User: A catalytic threonine marks the site of interest on my target, human ENPP4. What makes a nanobody better suited to this surface?

Target: LPPKLLLVSFDGFRADYLKNYEFPHLQNFIKEGVLVEHVKNVFITKTFPNHYSIVTGLYEESHGIVANSMYDAVTKKHFSDSNDKDPFWWNEAVPIWVTNQLQENRSSAAAMWPGTDVPIHDTISSYFMNYNSSVSFEERLNNITMWLNNSNPPVTFATLYWEEPDASGHKYGPEDKENMSRVLKKIDDLIGDLVQRLKMLGLWENLNVIITSDHGMTQCSQDRLINLDSCIDHSYYTLIDLSPVAAILPKINRTEVYNKLKNCSPHMNVYLKEDIPNRFYYQHNDRIQPIILVADEGWTIVLNESSQKLGDHGYDNSLPSMHPFLAAHGPAFHKGYKHSTINIVDIYPMMCHILGLKPHPNNGTFGHTKCLLVDQWCI

Starting nanobody: QVQLVESGGGLVQPGGSLRLSCVASGFTFSGSDYYAIGWFRQAPGKEREGLSSISGSSGGYTSYSDSVKGRFTISRDNAKNTVYLQMNSLKPEDTAVYYCAAGEYIRGSSYFTYDYWGQGTQVTVSS

Structure prediction before any mutation:
């Protein structure tokens, strides 16, 4: 049988939720498969960049989705969560579903994964859903399983995206044990439903399944605000993105804008583009603005208004609170193996190996994930 | 399209009660964990004030502003795709146009915002 892979993301699933809450269904999944306890994601630790990094193996500067809000000064185009369909934004890389479905007798399916409802290099996922947050997990799962089971040419790569626990993490904050426990229990029930559905359809034994996430979540507070308006007049810049990484396009001399911002708060780092730390791999793309502001963990950059959010992400990718996990099960994976850490870009070459695809040039290291796989020499 | 229709407003004496309803269409409340429905009000010459919300997540988590906590109760009926605001112990200062609103969490968004609004229903508390 051809190798098949289902890639599942639960948005905003912080790695240490696994230690701090009960997950009977996910723990059974892990017991019969593999766990990577921490996945070091890419900076900025936002949803669109990290989902694209998973499927391209590239840092944000290389794949061109550098934030959830972007501006291109040459074309005057804007990117946002509600304005994400222009292929212009996505065409700086080739995601794995495009590579997969261009193979002889293969197709790809997608349920809401960022970018899968966009034609990228004139190629859209063979089966996909237009993004709509009101579509239930059950309906997303029904479509994915139908396509995996009944398509010609066969679906060999499928993606499934769910908005929790990110949405609840923003609303309540990760420190709200009561609300987060309820939310995470529901997610565990959804994982149980996923596994049971795959078993009932006869897919479970021959399908590789990866359950992962894009980033974590940290607690915010009304006591930890950085008021940008107290430091600089709006007329001096165009604001492309606000918090926790602000993207600043100067309207006057860049050095003058930088000087107005550099001492704004001890809880915020201000970088000229060329001074962004090399460890972020976040410099060499025209979509990265000339000045960025990076708030300390748990701090929120605001304009005149107080923040309503209690949790956020997007902070420095070295912070454990920003890290998701990865779990996997299937014929390609060992049973009962735990691994401490991989980089999120390492997921792409591993997936290419499982599917027998030649990876495009990327930043991942296959050696970091080979111990998860039964066909590789580890140790 | 998401649509919201309020009902149940009217004239009531101080100390009285009213029950507002908000019927939603264009989404299934129980089928998405990414909606919250909230009640707001706006008195003449004042800014719109948030009163209460109920999330679309399993379990229907609720919140209340200090101005109405203990007097108002939000609830939902998933079979009817309807959210209610039970308003007890009404005071003249509760006189306002009451709105229901729905917000959805957009993937990757740093905020929750209420993007869909009803037309509003007048509540008048007067002897």
């Amino acid at each position: 049988l051809p190798p098949k892979l289902l890639l599942v993301s639960f948005d905003g699933f912080r790695a240490d939720y696994l230690k701090n809450y009960e997950f009977p269904h996910l723990q059974n999944f892990i017991k019969e498969g593999v766990l990577v306890e921490h996945v070091k994601n890419v900076f900025i630790t936002k949803t669109f960049p990290n989902h694209y990094s998973i499927v391209t193996g590239l840092y944000e500067e290389s794949h061109g989705i550098v934030a959830n809000s972007m501006y291109d000064a040459v074309t005057k185009k804007h990117f946002s969560d509600s304005n994400d369909k222009d292929p212009f934004w996505w065409n700086e890389a080739v995601p794995i579903w495009v590579t997969n479905q261009l193979q002889e007798n293969r197709s790809s399916a997608a349920a809401m994964w960022p970018g899968t409802d966009v034609p990228i290099h004139d190629t859209i996922s063979s089966y996909f859903m237009n993004y709509n947050s009101s579509v239930s997990f059950e309906e997303r799962l029904n479509n994915i399983t139908m396509w995996l089971n009944n398509s010609n040419p066969p679906v060999t790569f499928a993606t499934l995206y769910w908005e929790e626990p990110d949405a609840s993490g923003h609303k309540y904050g990760p420190e709200d044990k009561e609300n987060m426990s309820r939310v995470l229990k529901k997610i565990d029930d959804l994982i149980g439903d996923l596994v049971q559905r795959l078993k009932m359809l006869g897919l479970w034994e021959n399908l590789n399944v990866i359950i992962t996430s894009d980033h974590g979540m940290t607690q915010c507070s009304q006591d930890r605000l950085i008021n940008l308006d107290s430091c600089i007049d709006h007329s001096y810049y165009t604001l492309i993105d606000l918090s926790p990484v602000a993207a600043i396009l100067p309207k006057i001399n860049r050095t003058e804008v930088y000087n107005k911002l550099k001492n704004c708060s001890p809880h915020m780092n201000v970088y000229l583009k060329e001074d962004i730390p090399n460890r972020f791999y976040y410099q060499h793309n025209d979509r990265i603005q000339p000045i960025i502001l990076v708030a300390d963990e748990g701090w929120t950059i605001v304009l005149n208004e107080s923040s309503q959010k209690l949790g956020d992400h997007g902070y420095d990718n070295s912070l454990p609170s920003m890290h998701p996990f990865l779990a996997a099960h299937g014929p390609a994976f060992h049973k009962g193996y735990k691994h401490s850490t991989i980089n999120i870009v390492d997921i792409y070459p591993m997936m290419c190996h499982i599917l027998g695809l030649k990876p495009h040039p990327n930043n991942g290291t296959f050696g970091h994930t080979k111990c998860l796989l039964v066909d590789q020499w580890c140790i | 399209q998401v649509q919201l229709v309020e009902s149940g407003g009217g004239l009531v004496q101080p100390g009285g009660s009213l029950r507002l309803s908000c019927v939603a269409s264009g989404f299934t409340f129980s089928g998405s964990d990414y909606y919250a429905i909230g009640w707001f009000r706006q008195a003449p010459g004042k800014e719109r004030e948030g009163l209460s919300s109920i999330s679309g997540s399993s379990g229907g988590y609720t919140s209340y502003s200090d101005s109405v906590k203990g007097r108002f109760t939000i609830s939902r009926d998933n079979a009817k795709n309807t959210v209610y605001l039970q308003m007890n112990s009404l005071k003249p200062e509760d006189t306002a146009v009451y709105y229901c609103a729905a917000g959805e969490y957009i993937r990757g968004s740093s905020y929750f915002t209420y993007d869909y609004w009803g037309q509003g229903t007048q509540v008048t508390v007067s002897s």

Reply: Structures and outcomes here are computed rather than measured, with each binding change reflecting how a structure prediction model rates that variant's interface. Numbering is sequential along each chain, not by an antibody scheme.

User: The first round mutates the nanobody with S53->D in CDR2 and S110->D in CDR3. What happens?

Reply: The pair is predicted to boost binding and gives the new running best. Both mutations add negative charge, but the nanobody is not placed reliably before or after, so contacts cannot explain the gain.

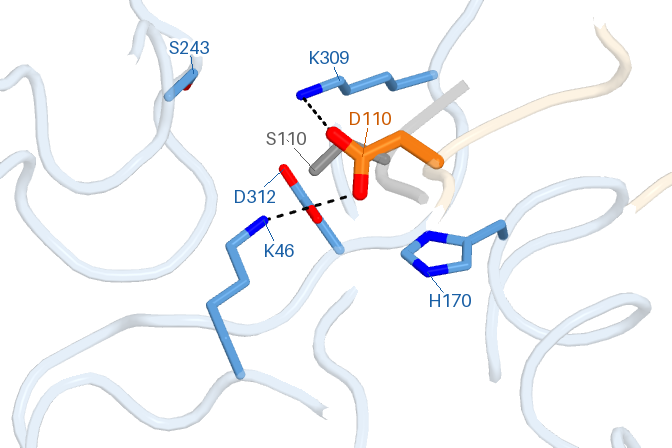
S110->D near target K46, H170 and D312, with the old side chain gray, the new one orange and target residues blue. Throughout, dashed lines are the polar contacts of just the one model drawn; the text follows the consensus of the predictions, so the two can differ.

User: What about D53->S with S109->T in CDR3?

Reply: Predicted binding is weaker, so D53 and S109 stay. With the binding geometry still uncertain, either the lost charge or threonine's extra methyl could be responsible.

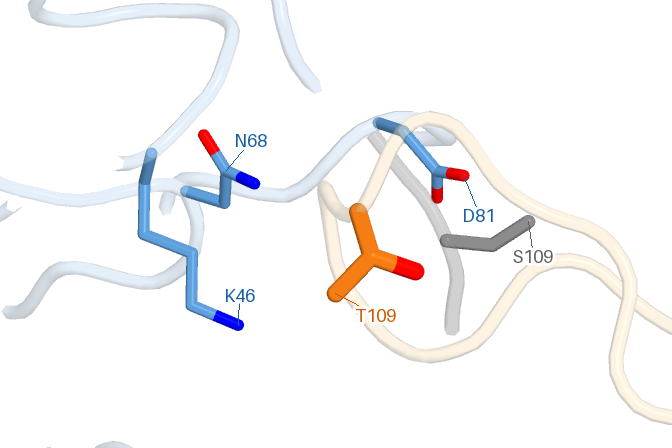
S109->T with target K46, N68 and D81.

User: And Y105->F with F112->W, both in CDR3?

Reply: These are expected to help, and both carry forward. The nanobody now has a well-defined position. F105 rests against target A167 and H170, while W112 lies on target A167 and K171 and hydrogen-bonds to the A167 backbone. Tryptophan's ring NH offers a donor that phenylalanine lacks, which may matter, though neither mutation is tested alone.

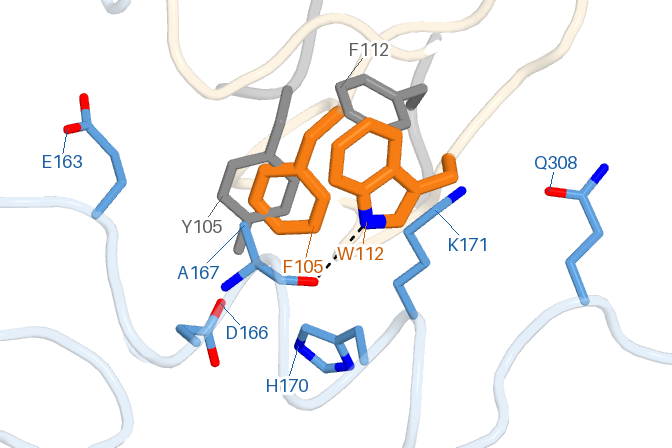
Y105->F and F112->W beside target A167, H170 and K171.

User: How does a round of G60->Q in CDR2 plus G108->F, W112->I and Y114->D in CDR3 fare?

Reply: It is predicted to diminish binding sharply, and the running best stands. Beforehand, G108's backbone bonds to target N68 and W112 sits on the target helix, while G60 and Y114 only graze target R182 and K171. Afterward, no dependable placement remains. Crowding at 108 and loss of the tryptophan ring are plausible causes.

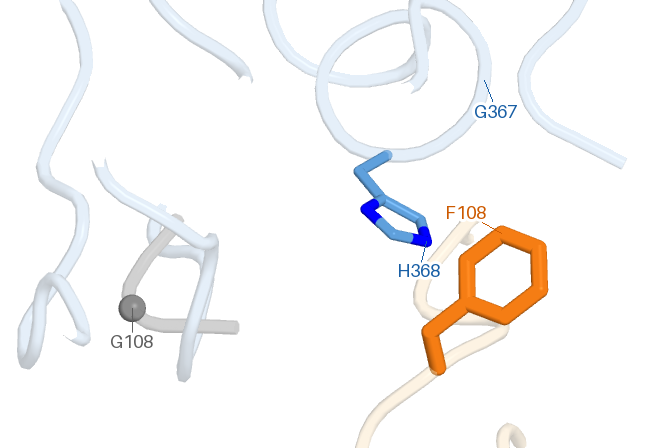
G108->F with target G367 and H368, the old binder laid onto the new pose.

User: What of D33->L in CDR1, T62->W in CDR2, and R107->W, D110->W and W112->S in CDR3?

Reply: Predicted binding is far weaker, and none is kept. In the running best, R107 forms a salt bridge with target D81 and lies among target F48, Y131 and Y161, while D110 pairs with target K46. D33 brushes target W162, and T62's backbone bonds to target N179. Removing both CDR3 charges along with the W112 ring probably explains why the placement becomes uncertain.

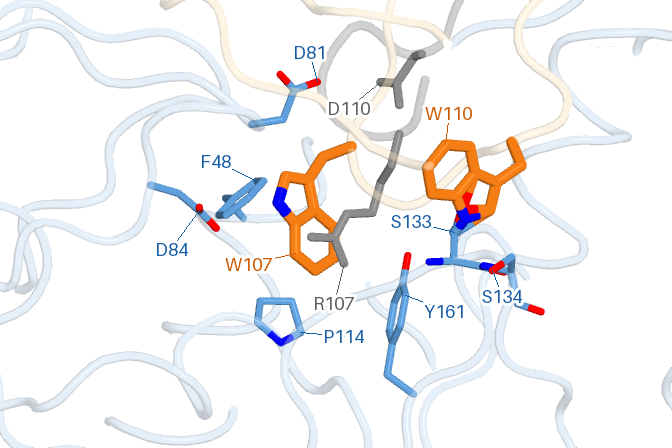
R107->W and D110->W with target F48, D81, D84 and Y161.

User: Next come Y35->S in CDR1, G59->E and Y61->F in CDR2, and F105->Y and Y111->H in CDR3.

Reply: Together they are predicted to boost binding, giving a new running best. E59 gains a salt bridge to target K186. Y105 keeps the ring contacts, adds packing on target E163, and hydrogen-bonds to target D166 and, through its backbone, S133. F61 covers target R182 and V183 as tyrosine does, while positions 35 and 111 make little or no contact. The new polar pairings may outweigh bonds lost to target Y172 and N179.

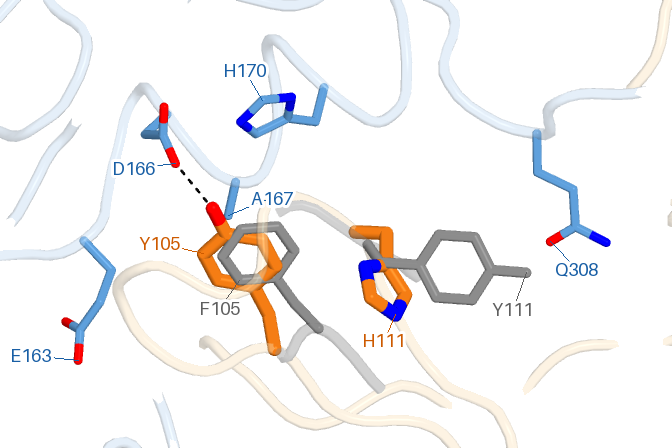
F105->Y and Y111->H with target E163, D166, H170 and Q308.

User: What follows from Y34->F in CDR1 with S55->Y, G56->S, S57->G and G60->S in CDR2?

Reply: Predicted binding is much stronger, and all five carry forward. Where serine has no lasting contact, Y55 reaches target K171 and hydrogen-bonds to target E164 and S168. F34 gives up tyrosine's hydrogen bonds but stays nestled against target W162, E163 and E164. Positions 56, 57 and 60 have no regular partner. Y55's longer reach is a likely contributor, though it is not isolated.

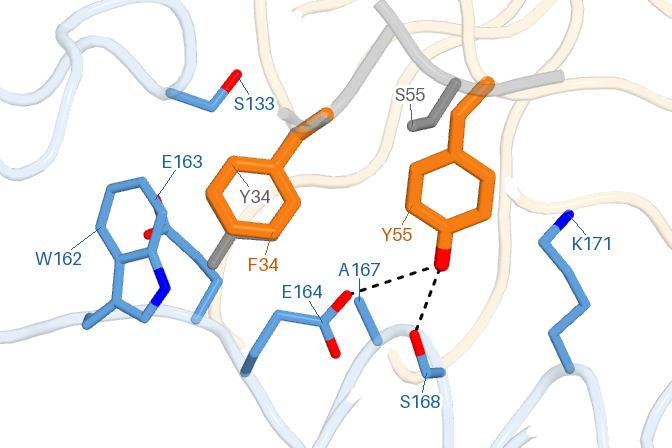
Y34->F and S55->Y among target W162, E164, S168 and K171.

User: And G57->S alone?

Reply: It is expected to hurt badly, so G57 stays. The serine only grazes target K186, but that lysine trades its salt bridge with binder E59 for one with binder D33, and Y55 loses its bond to target E164. Glycine's flexibility may matter to this version of the loop.

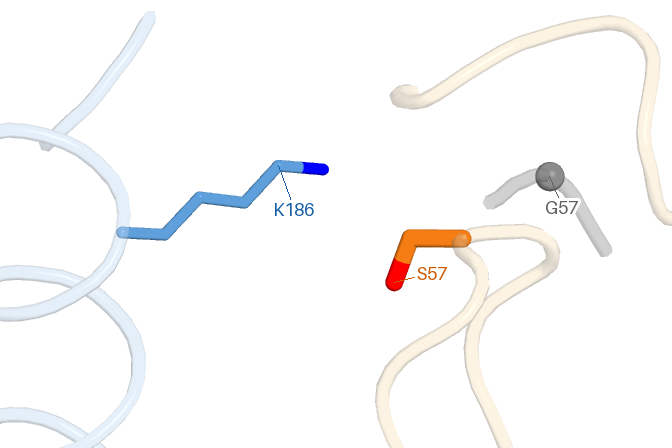
G57->S near target K186.

User: What about S56->G with G103->D in CDR3?

Reply: This round is predicted to diminish binding and is dropped. Neither position holds on to the target before or after, so the effect looks indirect. Binder E104 gains bonds to target S133 and S134, but binder Y55, S63 and Y105 lose contacts with target E164, Y172 and E163, respectively.

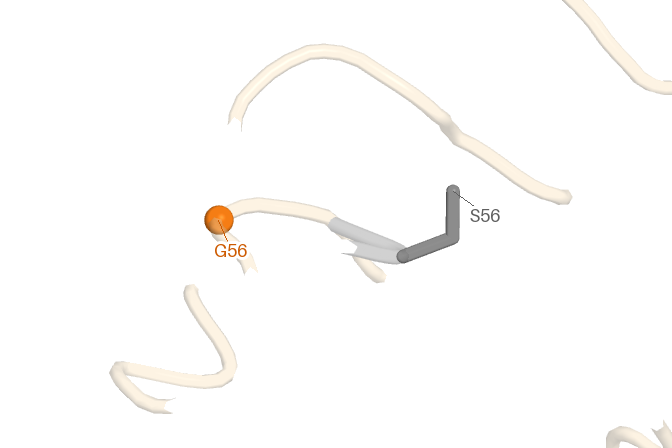
S56->G, the old binder laid onto the new pose, with no target residue close enough to draw.

User: Suppose S56->G, G57->S and F61->Y come together?

Reply: Predicted binding is far stronger, and this becomes the running best. The contacts do not explain so large a gain. Positions 56 and 57 remain without partners, Y61 keeps to target R182 and V183, and Y55 adds packing on target Y172. The E59 salt bridge and Y55's bond to target E164 vanish, just as with G57->S alone, so those losses are not enough to explain that earlier drop. Serine at 57 apparently depends on its context, perhaps needing a glycine next door.

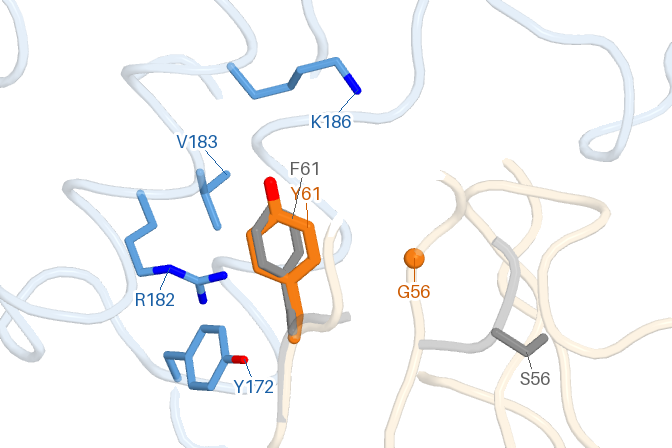
F61->Y and S56->G with target Y172, R182, V183 and K186.

User: How about Y61->F with G103->D?

Reply: The pair is expected to hurt, and the running best holds. F61 retains its packing and adds target K186, while D103 finds no partner. Both rounds containing G103->D cost Y105 its contact with target E163, which suggests that the aspartate disturbs CDR3.

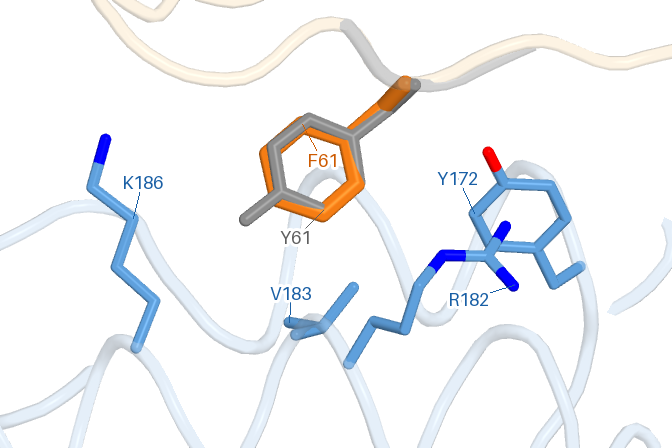
Y61->F beside target R182, V183 and K186.

User: What do D53->Y, D110->Y and W112->I do?

Reply: They are predicted to diminish binding greatly and are discarded. In the running best, D53 forms a salt bridge with target K171, which W112 also lies against. D110 pairs with target K46 and hydrogen-bonds to target H170 and H313. The replacements supply neither the charges nor the indole NH, a likely reason the nanobody no longer settles in a reliable position.

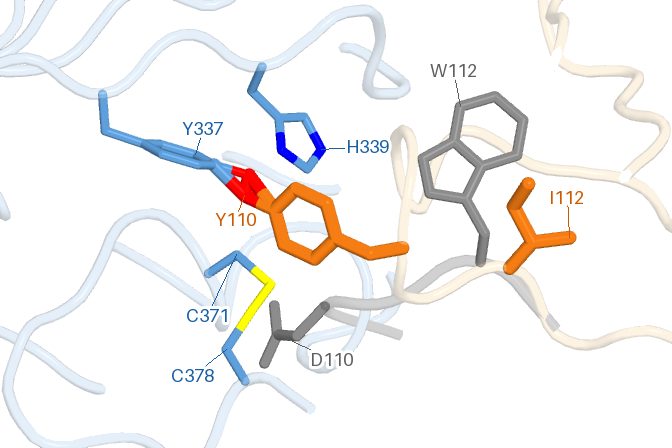
D110->Y and W112->I with target Y337, H339, C371 and C378, the old binder laid onto the new pose.

User: And Y61->F with H111->L?

Reply: Predicted binding is essentially unchanged, so neither is adopted. L111 leans on target Q308 and K309, where histidine only skims K309, and F61 again adds target K186. The extra contact brings no evident benefit, and unless the two effects cancel, Y61's hydroxyl matters little.

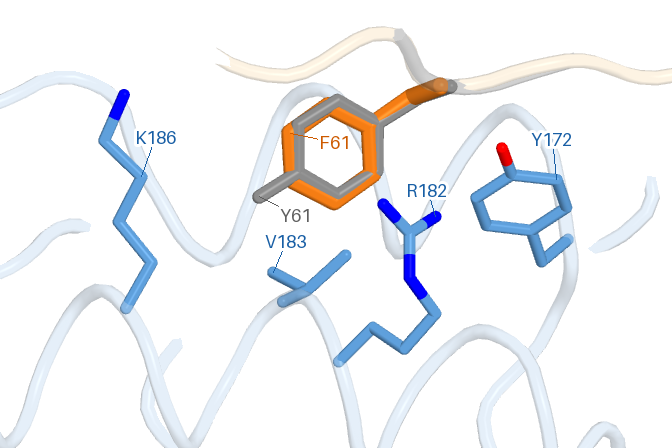
Y61->F with target Y172, R182, V183 and K186.

User: What about S35->T in CDR1 with I106->V and Y114->F in CDR3?

Reply: Predicted binding stays about level, and the running best remains. V106 touches target D81 and Y131 just as isoleucine does, position 35 has no stable contact either way, and F114 loses only a glancing touch on target K171. These conservative mutations seem to spare what matters.

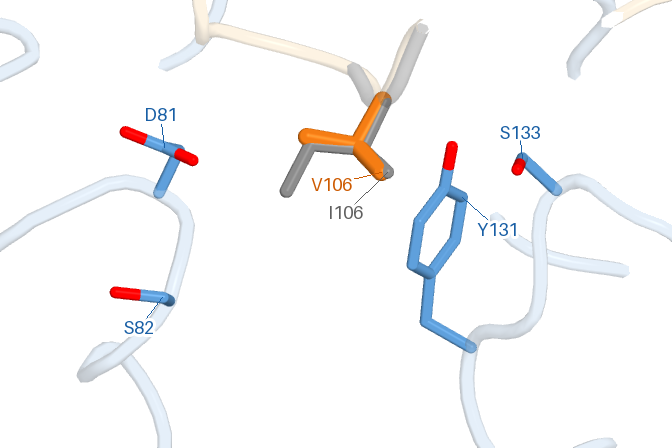
I106->V with target D81, S82, Y131 and S133.

User: Which design is best overall, and what does this target want?

Reply: The best comes from the round combining S56->G, G57->S and F61->Y: QVQLVESGGGLVQPGGSLRLSCVASGFTFSGSDFSAIGWFRQAPGKEREGLSDIYGSSESYTSYSDSVKGRFTISRDNAKNTVYLQMNSLKPEDTAVYYCAAGEYIRGSDHWTYDYWGQGTQVTVSS

Its predicted binding is far stronger than the start's, with a confidently modelled interface. The net mutations are Y34->F, Y35->S, S53->D, S55->Y, G59->E, G60->S, S110->D, Y111->H and F112->W.

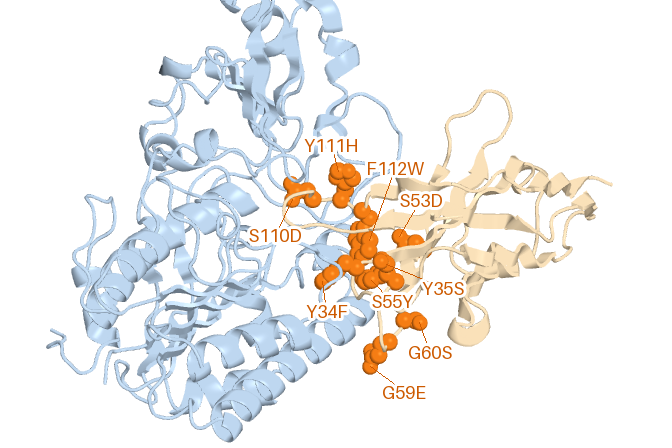
The whole final complex, target pale blue and binder pale orange, with side chains that differ from the start as orange spheres.

The predictions favor aromatic side chains around the target stretch from W162 to Y172. Binder F34 supplies packing, while Y55, Y105 and W112 combine rings with hydrogen bonds. Another ring at binder position 61, tyrosine or phenylalanine, covers target R182 and V183.

They also favor matched charges: binder D53 for target K171, R107 for target D84 and the nearby aromatic patch, and D110 for target K46, despite the target's acidic D166 and D312 close by. Binder positions 35, 106, 111 and 114 appear tolerant of the substitutions tried.

The predictions argue against bulky replacements for the binder's paired charges or G108, a smaller residue at 112, aspartate at 103, and serines at both 56 and 57. Most of these warnings come from grouped mutations, so each position's share remains an inference.